# Changing a minibinder along the edge of a leucine-rich repeat protein

The binder covers the C-terminal end of the target sequence, an exposed strand and the loops around it, where hydrophobic and charged side chains mingle. The target is a leucine-rich repeat protein from Segatella copri, possibly a single domain of it. The 63-residue minibinder lays its first strand alongside the target's strand and rests a helix on the neighboring surface. All structures and binding outcomes here are computed, not measured.

Target sequence: LMTASSAMAQEAKFEVISGLRYLLDTGAKTATLMPKTDSKYSGDIIIPEKVKGNDGVEYVVTSLSDGCFGSCSALTSITIPSSVTSLDFDCFKDCSGLETIYFKGKVPK

Starting binder: MYDFELRKISEDEDSVEYQLNVFEDGEIIYTLIPSIPKSKSDLFAYPLRVAIGEFLKKIDLFQ

Every change is to the binder, and each design is built on the best design so far.

## The helix and the paired strand

The first design makes F44W, where the helix residue F44 rests against target L98 and I101. It is predicted to outperform the starting binder by a wide margin. W44 keeps both partners and reaches target F92 and E99, so the larger indole probably fills this mostly hydrophobic patch more completely. W44 is carried forward.

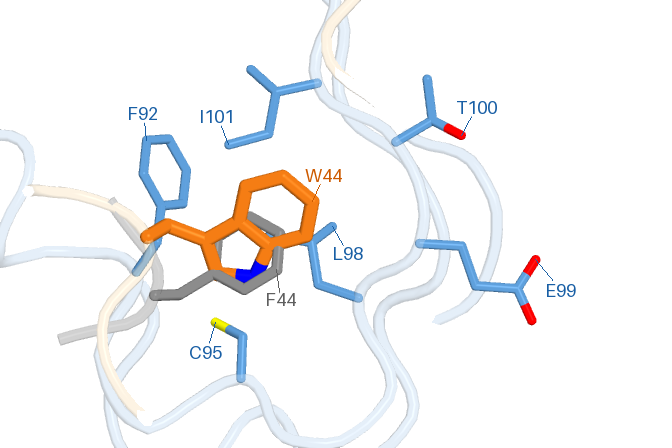
F44W beside target F92, L98, E99 and I101, with the old side chain gray, the new one orange and target residues blue, as in all close-ups. The close-ups each come from a single predicted structure, whose polar contacts are dashed; the text follows the consensus of the predictions, so the two can differ.

Next come F4Y, A45L and I52V. On the strand, F4 pairs with the backbone of target F103 and touches F103, K106 and V107; on the helix, A45 meets target F89 and I52 meets target V107. One would expect this variant to bind more tightly than the best design so far. L45 adds target L87, V52 keeps V107, and Y4 loses only K106, while binder L48 trades target F89 for V107. Leucine may bury more hydrophobic surface than alanine, but no change is isolated. All three stay.

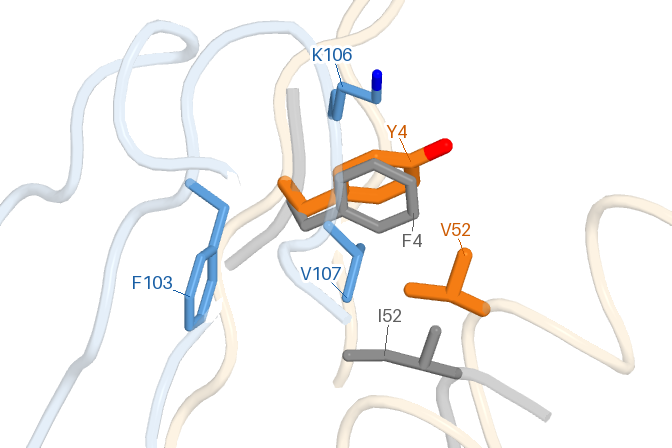
F4Y and I52V with target F103, K106 and V107.

D3N, L6D and K8M all fall on the paired strand. D3 forms a salt bridge with target K104 and a hydrogen bond to the backbone of G105, while L6 and K8 pair with the backbones of target I101 and E99. Predicted binding drops sharply. The model cannot place this binder reliably, so its contacts are unknown. Losing the salt bridge and introducing aspartate, a poor strand former, are both plausible causes. The changes are discarded.

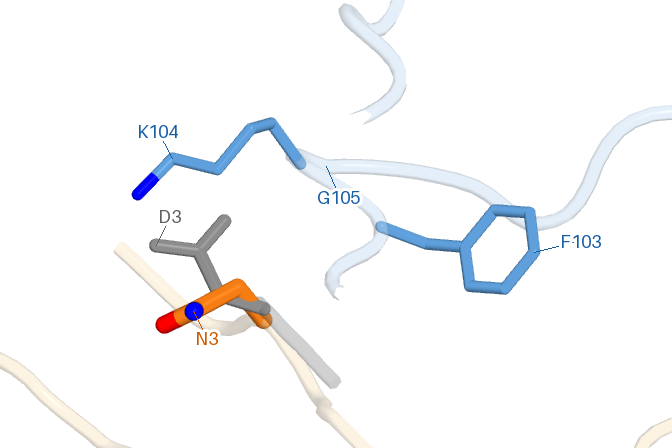
D3N laid onto the earlier design's pose, near target F103, K104 and G105.

R7K changes a strand residue that lies against target T100. With lysine in the sequence, predicted affinity is essentially unchanged. K7 still meets T100, and binder Y4 picks up target K106. Either long, positive side chain apparently serves, and R7 stays.

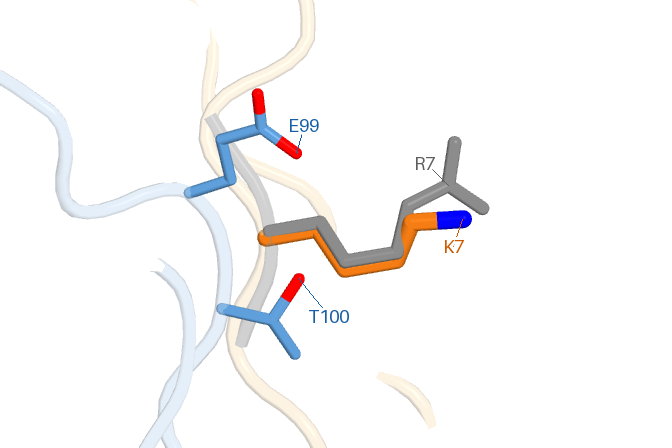
R7K next to target E99 and T100.

M1G and I9V flank the paired stretch: M1 touches target G105, and I9 has no lasting target contact. The predicted verdict is no real change in binding. G1 only grazes G105, V9 stays clear, and binder D42 now sits near the like-charged target D94. The methionine contact seems dispensable, though neither change is kept.

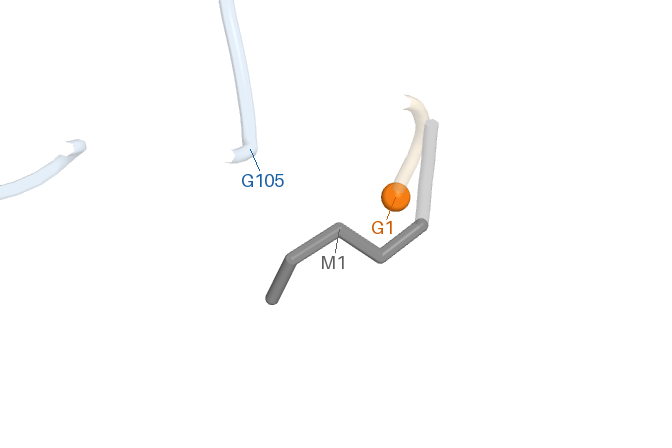
M1G near target G105.

## Around the helix and the sheet

L43W, W44L and R49F come together. L43, in the loop before the helix, touches target F89 and D90. W44 spans target F92 and L98 through I101, and R49 hydrogen-bonds to the backbones of target P108 and K109. With these changes in place, modelled binding is much weaker than for the best design so far.

W43 takes over most of W44's patch, L44 shifts to target F89, and F49 lies against target V107 and K109 without the hydrogen bonds. Moving the tryptophan by one position may strain the start of the helix, although the lost bonds could also matter. The set is dropped.

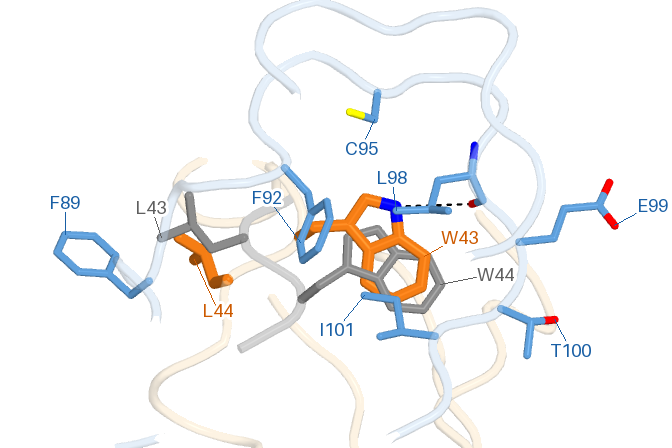
L43W and W44L among target F89, F92, L98 and I101.

L32K alters a residue on the binder's third strand that makes no persistent target contact. The design is predicted to match the best design so far. K32 also stays off the target, which probably explains the tolerance. Elsewhere, binder Y4 meets target K106 and binder R49 bonds to the backbone of target L87, with no evident benefit. L32 stays.

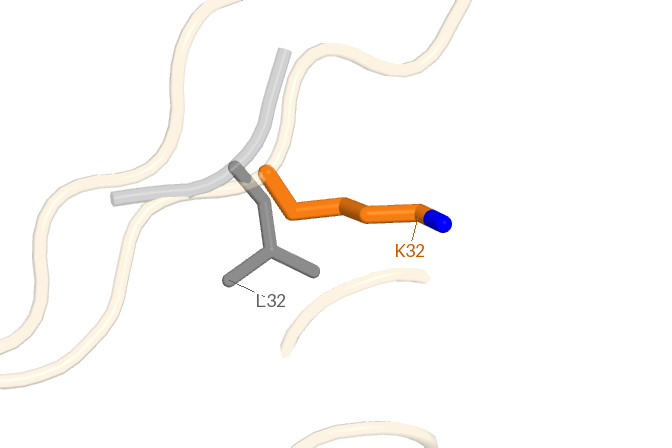
L32K, with no target residue close enough to be drawn.

D3P replaces the aspartate that engages target K104 and G105. One would expect this variant to bind far more weakly. P3 merely brushes target F103 and K104, binder Y2 loses its backbone bond to target G105, and binder E5 loses its contact with target T100 and its bond to Y102. Proline lacks both the charge and a backbone NH, and it probably distorts the neighboring strand, so the loss cannot be pinned on the salt bridge alone. D3 stays.

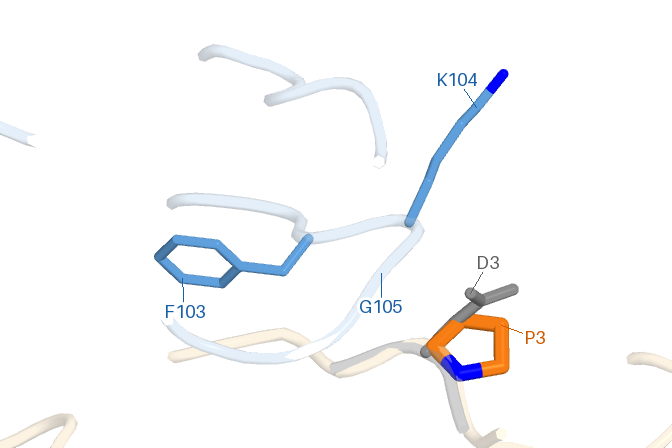
D3P with target F103, K104 and G105.

R7K returns alongside W44F, changing the residues that meet target T100 and the patch from F92 to I101. Per the model, binding moves steeply downward. K7 keeps T100, while F44 holds target L98, E99 and I101 but no longer reaches F92 or T100. Since R7K alone is neutral, the smaller ring is the likely cause, in agreement with the first design. The pair is set aside.

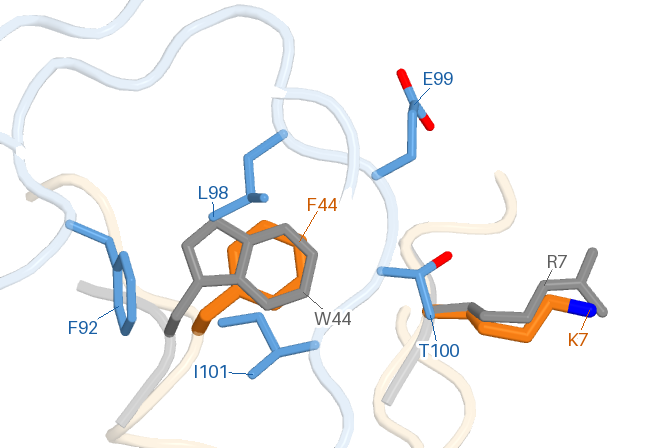
W44F and R7K with target F92, L98, T100 and I101.

Y4K and L43Q alter the strand residue against target F103 and V107 and the loop residue against target F89 and D90. Once both are in the sequence, predicted affinity is much lower. K4 keeps Y4's contacts and adds a bond to the backbone of target G105. Q43 leaves its old partners and only skims target D94, and binder E5 loses its bond to target Y102. Polar side chains probably cover these hydrophobic spots poorly, though their effects cannot be separated. Neither is kept.

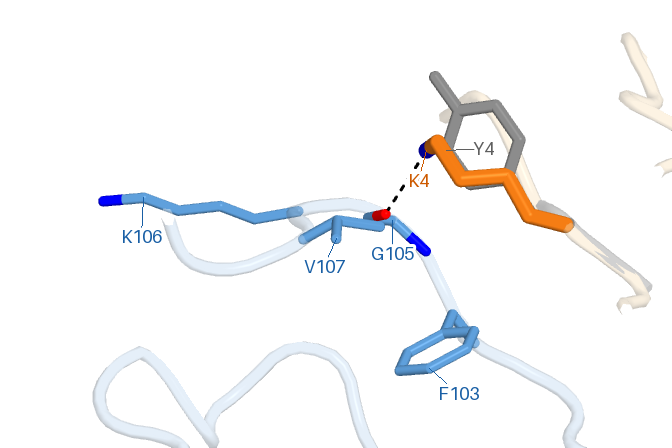
Y4K beside target F103, G105, K106 and V107.

## Beside target Y102 and F89

The next design combines E5L with W44Q. E5 touches target T100 and Y102 and hydrogen-bonds to the latter, while W44 covers the patch between target F92 and I101. The predicted verdict is severe impairment. Q44 retains only F92, bonding to its backbone, which seems a poor exchange for the indole's broad coverage. L5 keeps its neighbors without the hydrogen bond, binder D3 and F23 engage target Y102, and binder R7 leaves target T100. Both changes are dropped.

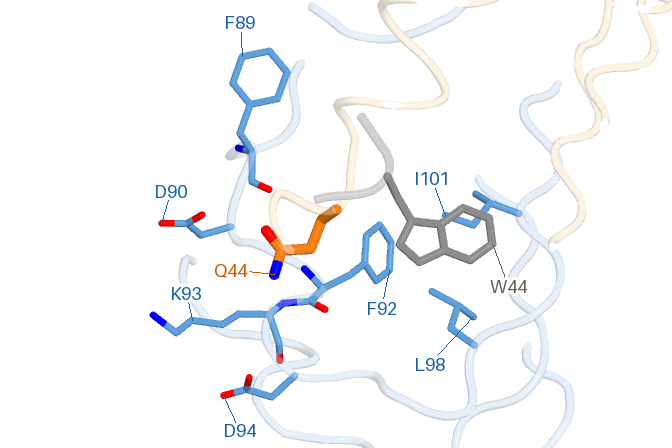
W44Q with target F89, F92, L98 and I101.

E5L is then paired with L45T, at the helix position touching target L87 and F89. Modelled binding is weaker than for the best design so far. T45 loses L87 but keeps F89 and bonds to its backbone. Again L5 cannot bond to target Y102, binder D3 does so instead, and binder R7 leaves target T100. Either change could be responsible, and neither stays. The milder loss suggests that W44Q accounts for much of the previous design's drop.

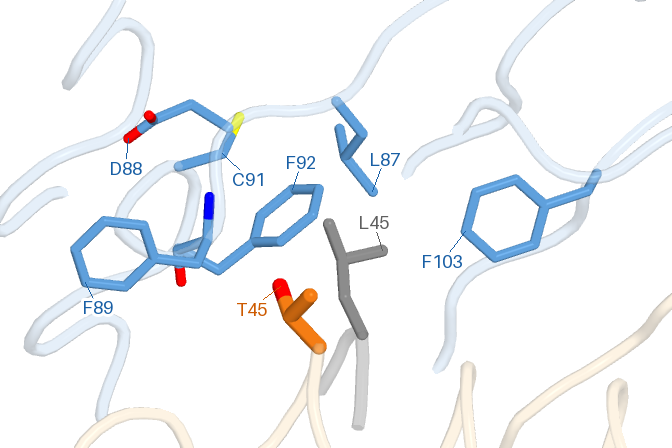
L45T near target L87, D88 and F89.

L45R, by itself, changes the same contact with target L87 and F89. The design is predicted to perform about as well as the best design so far. R45 keeps only F89, binder L48 regains that residue, and binder W44 slips off target F92. Arginine's long aliphatic stem may stand in for leucine. The L87 contact evidently is not essential, and full tryptophan coverage is not simply a matter of touching F92. L45 stays.

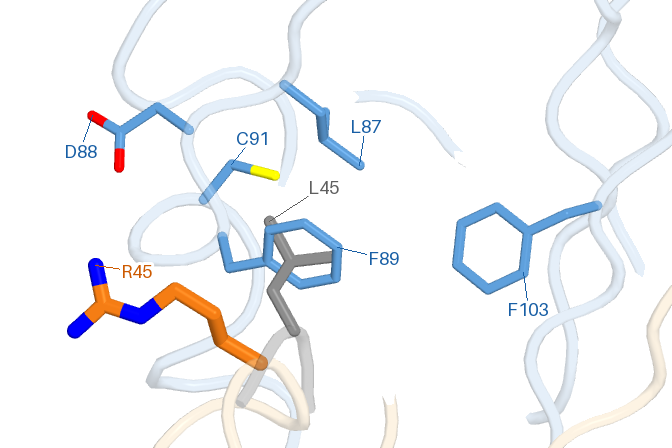
L45R near target L87, F89 and F103.

## The strand ends and the helix flanks

K8G and L43V change the residue that pairs with the backbone of target E99 and the one against target F89 and D90. One would expect the variant to bind much more weakly. G8 keeps the backbone bond, and V43 keeps F89 but loses D90. So small a contact difference hardly explains the drop, though glycine may loosen the strand and valine may fit the loop poorly. The pair is discarded.

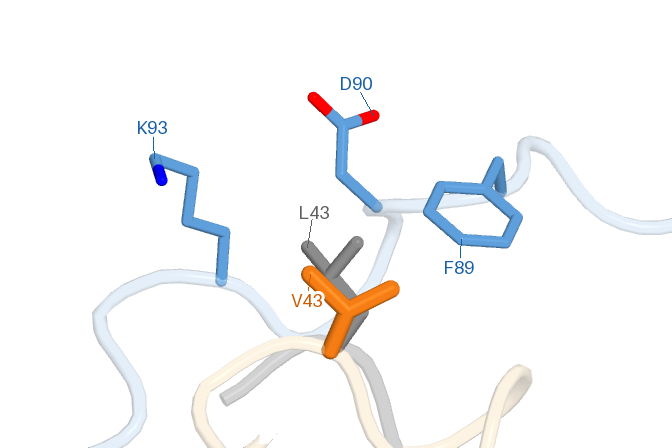
L43V with target F89, D90 and K93.

L43Y and V52Y alter that same loop residue, again starting from target F89 and D90, and the helix residue against target V107. Per the model, binding moves upward. Y43 adds target K93, and Y52 keeps V107; binder Y4 gains target K106 while binder W44 loses target T100. Tyrosine's ring and polar tip plausibly suit the mixed surface around position 43, but the credit is shared. Both changes are carried forward.

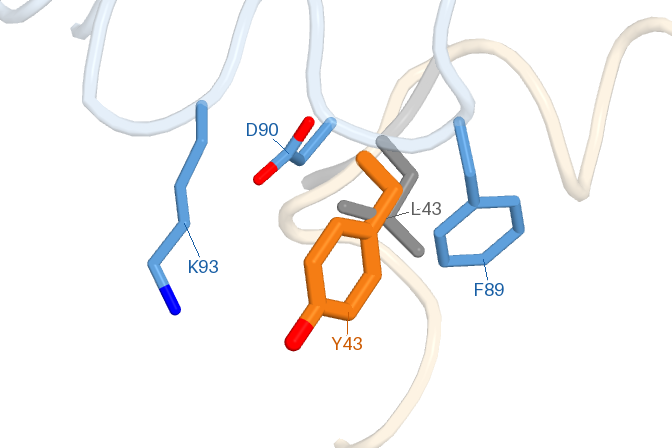
L43Y with target F89, D90 and K93.

Y2L and E5Q return to the N-terminal end. Y2 makes a backbone bond with target G105, and E5, in this pose, touches target T100 and Y102 without a hydrogen bond. Predicted affinity stays about the same. L2 preserves the backbone bond, Q5 keeps both neighbors and bonds to Y102, and binder Y46 loses target F89. Neither the ring at 2 nor the charge at 5 appears necessary. The changes are not kept.

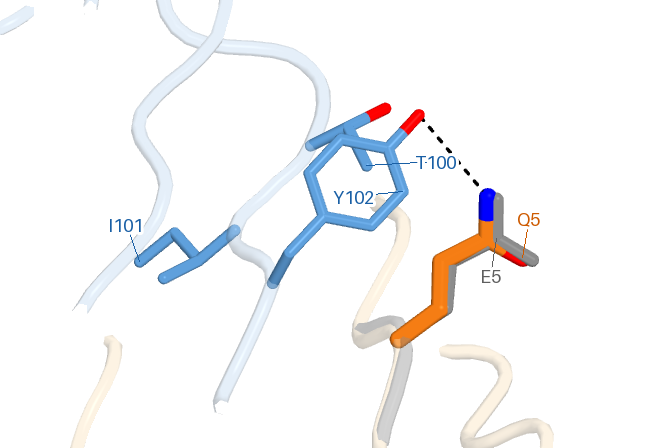
E5Q beside target T100, I101 and Y102.

Y18F changes a second-strand residue with no regular target contact, and the accompanying R49Y changes a helix residue bonded to the backbone of target K109. The predicted verdict is improvement. F18 stays off the target, while Y49 lies against target V107 and K109 and bonds to the backbone of P108. Combining ring contact with a hydrogen bond is the likelier explanation, though F18 could help through the binder's fold. Both are kept.

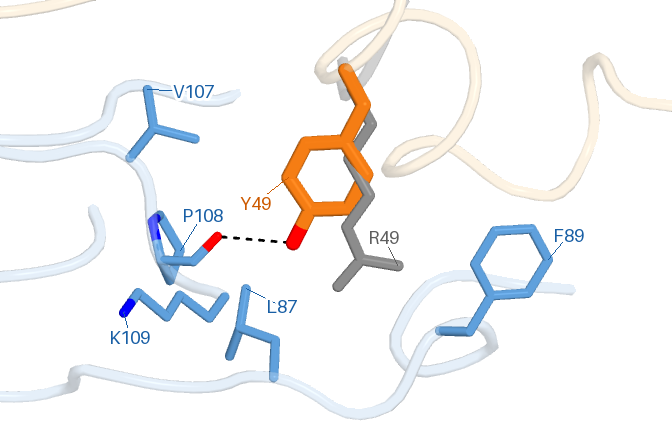
R49Y with target V107, P108 and K109.

## What this target wants from a binder

That last design is the best overall, with a confidently modelled interface and predicted binding far stronger than at the start. It carries F4Y, Y18F, L43Y, F44W, A45L, R49Y and I52Y.

Final binder: MYDYELRKISEDEDSVEFQLNVFEDGEIIYTLIPSIPKSKSDYWLYPLYVAYGEFLKKIDLFQ

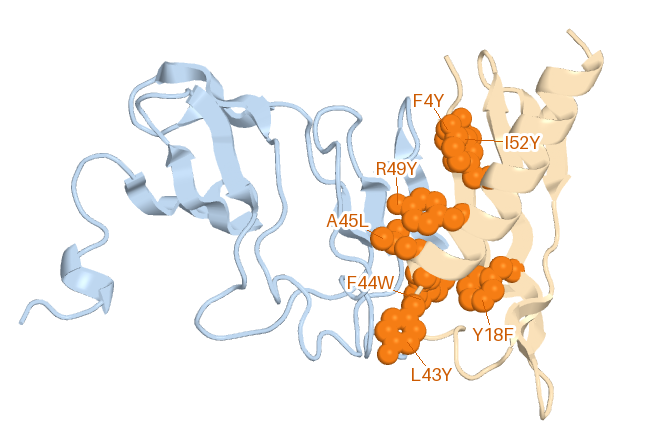
The final complex, with the target pale blue, the binder pale orange and side chains that differ from the start as orange spheres.

The predictions favor an intact edge strand, with binder positions 2, 4, 6 and 8 paired to the backbones of target G105, F103, I101 and E99. Along it, they favor aspartate at 3 facing target K104, an aromatic ring at 4 against target F103 and V107, and glutamate or glutamine at 5 beside target Y102.

On the helix, the clearest preference is tryptophan at 44, over target F92, L98 and I101. A long side chain at 45, leucine or arginine, suits target F89. Tyrosines at 43, 49 and 52 extend the cover to target K93, V107 and K109, though each arrives with another change. Positions 1, 2, 7, 9 and 32 tolerate the substitutions tried.

The predictions argue against proline at 3 and smaller residues at 44. Less certainly, since these are tested only in combination, they disfavor lysine at 4, leucine at 5, aspartate at 6, glycine at 8, and glutamine, valine or tryptophan at 43.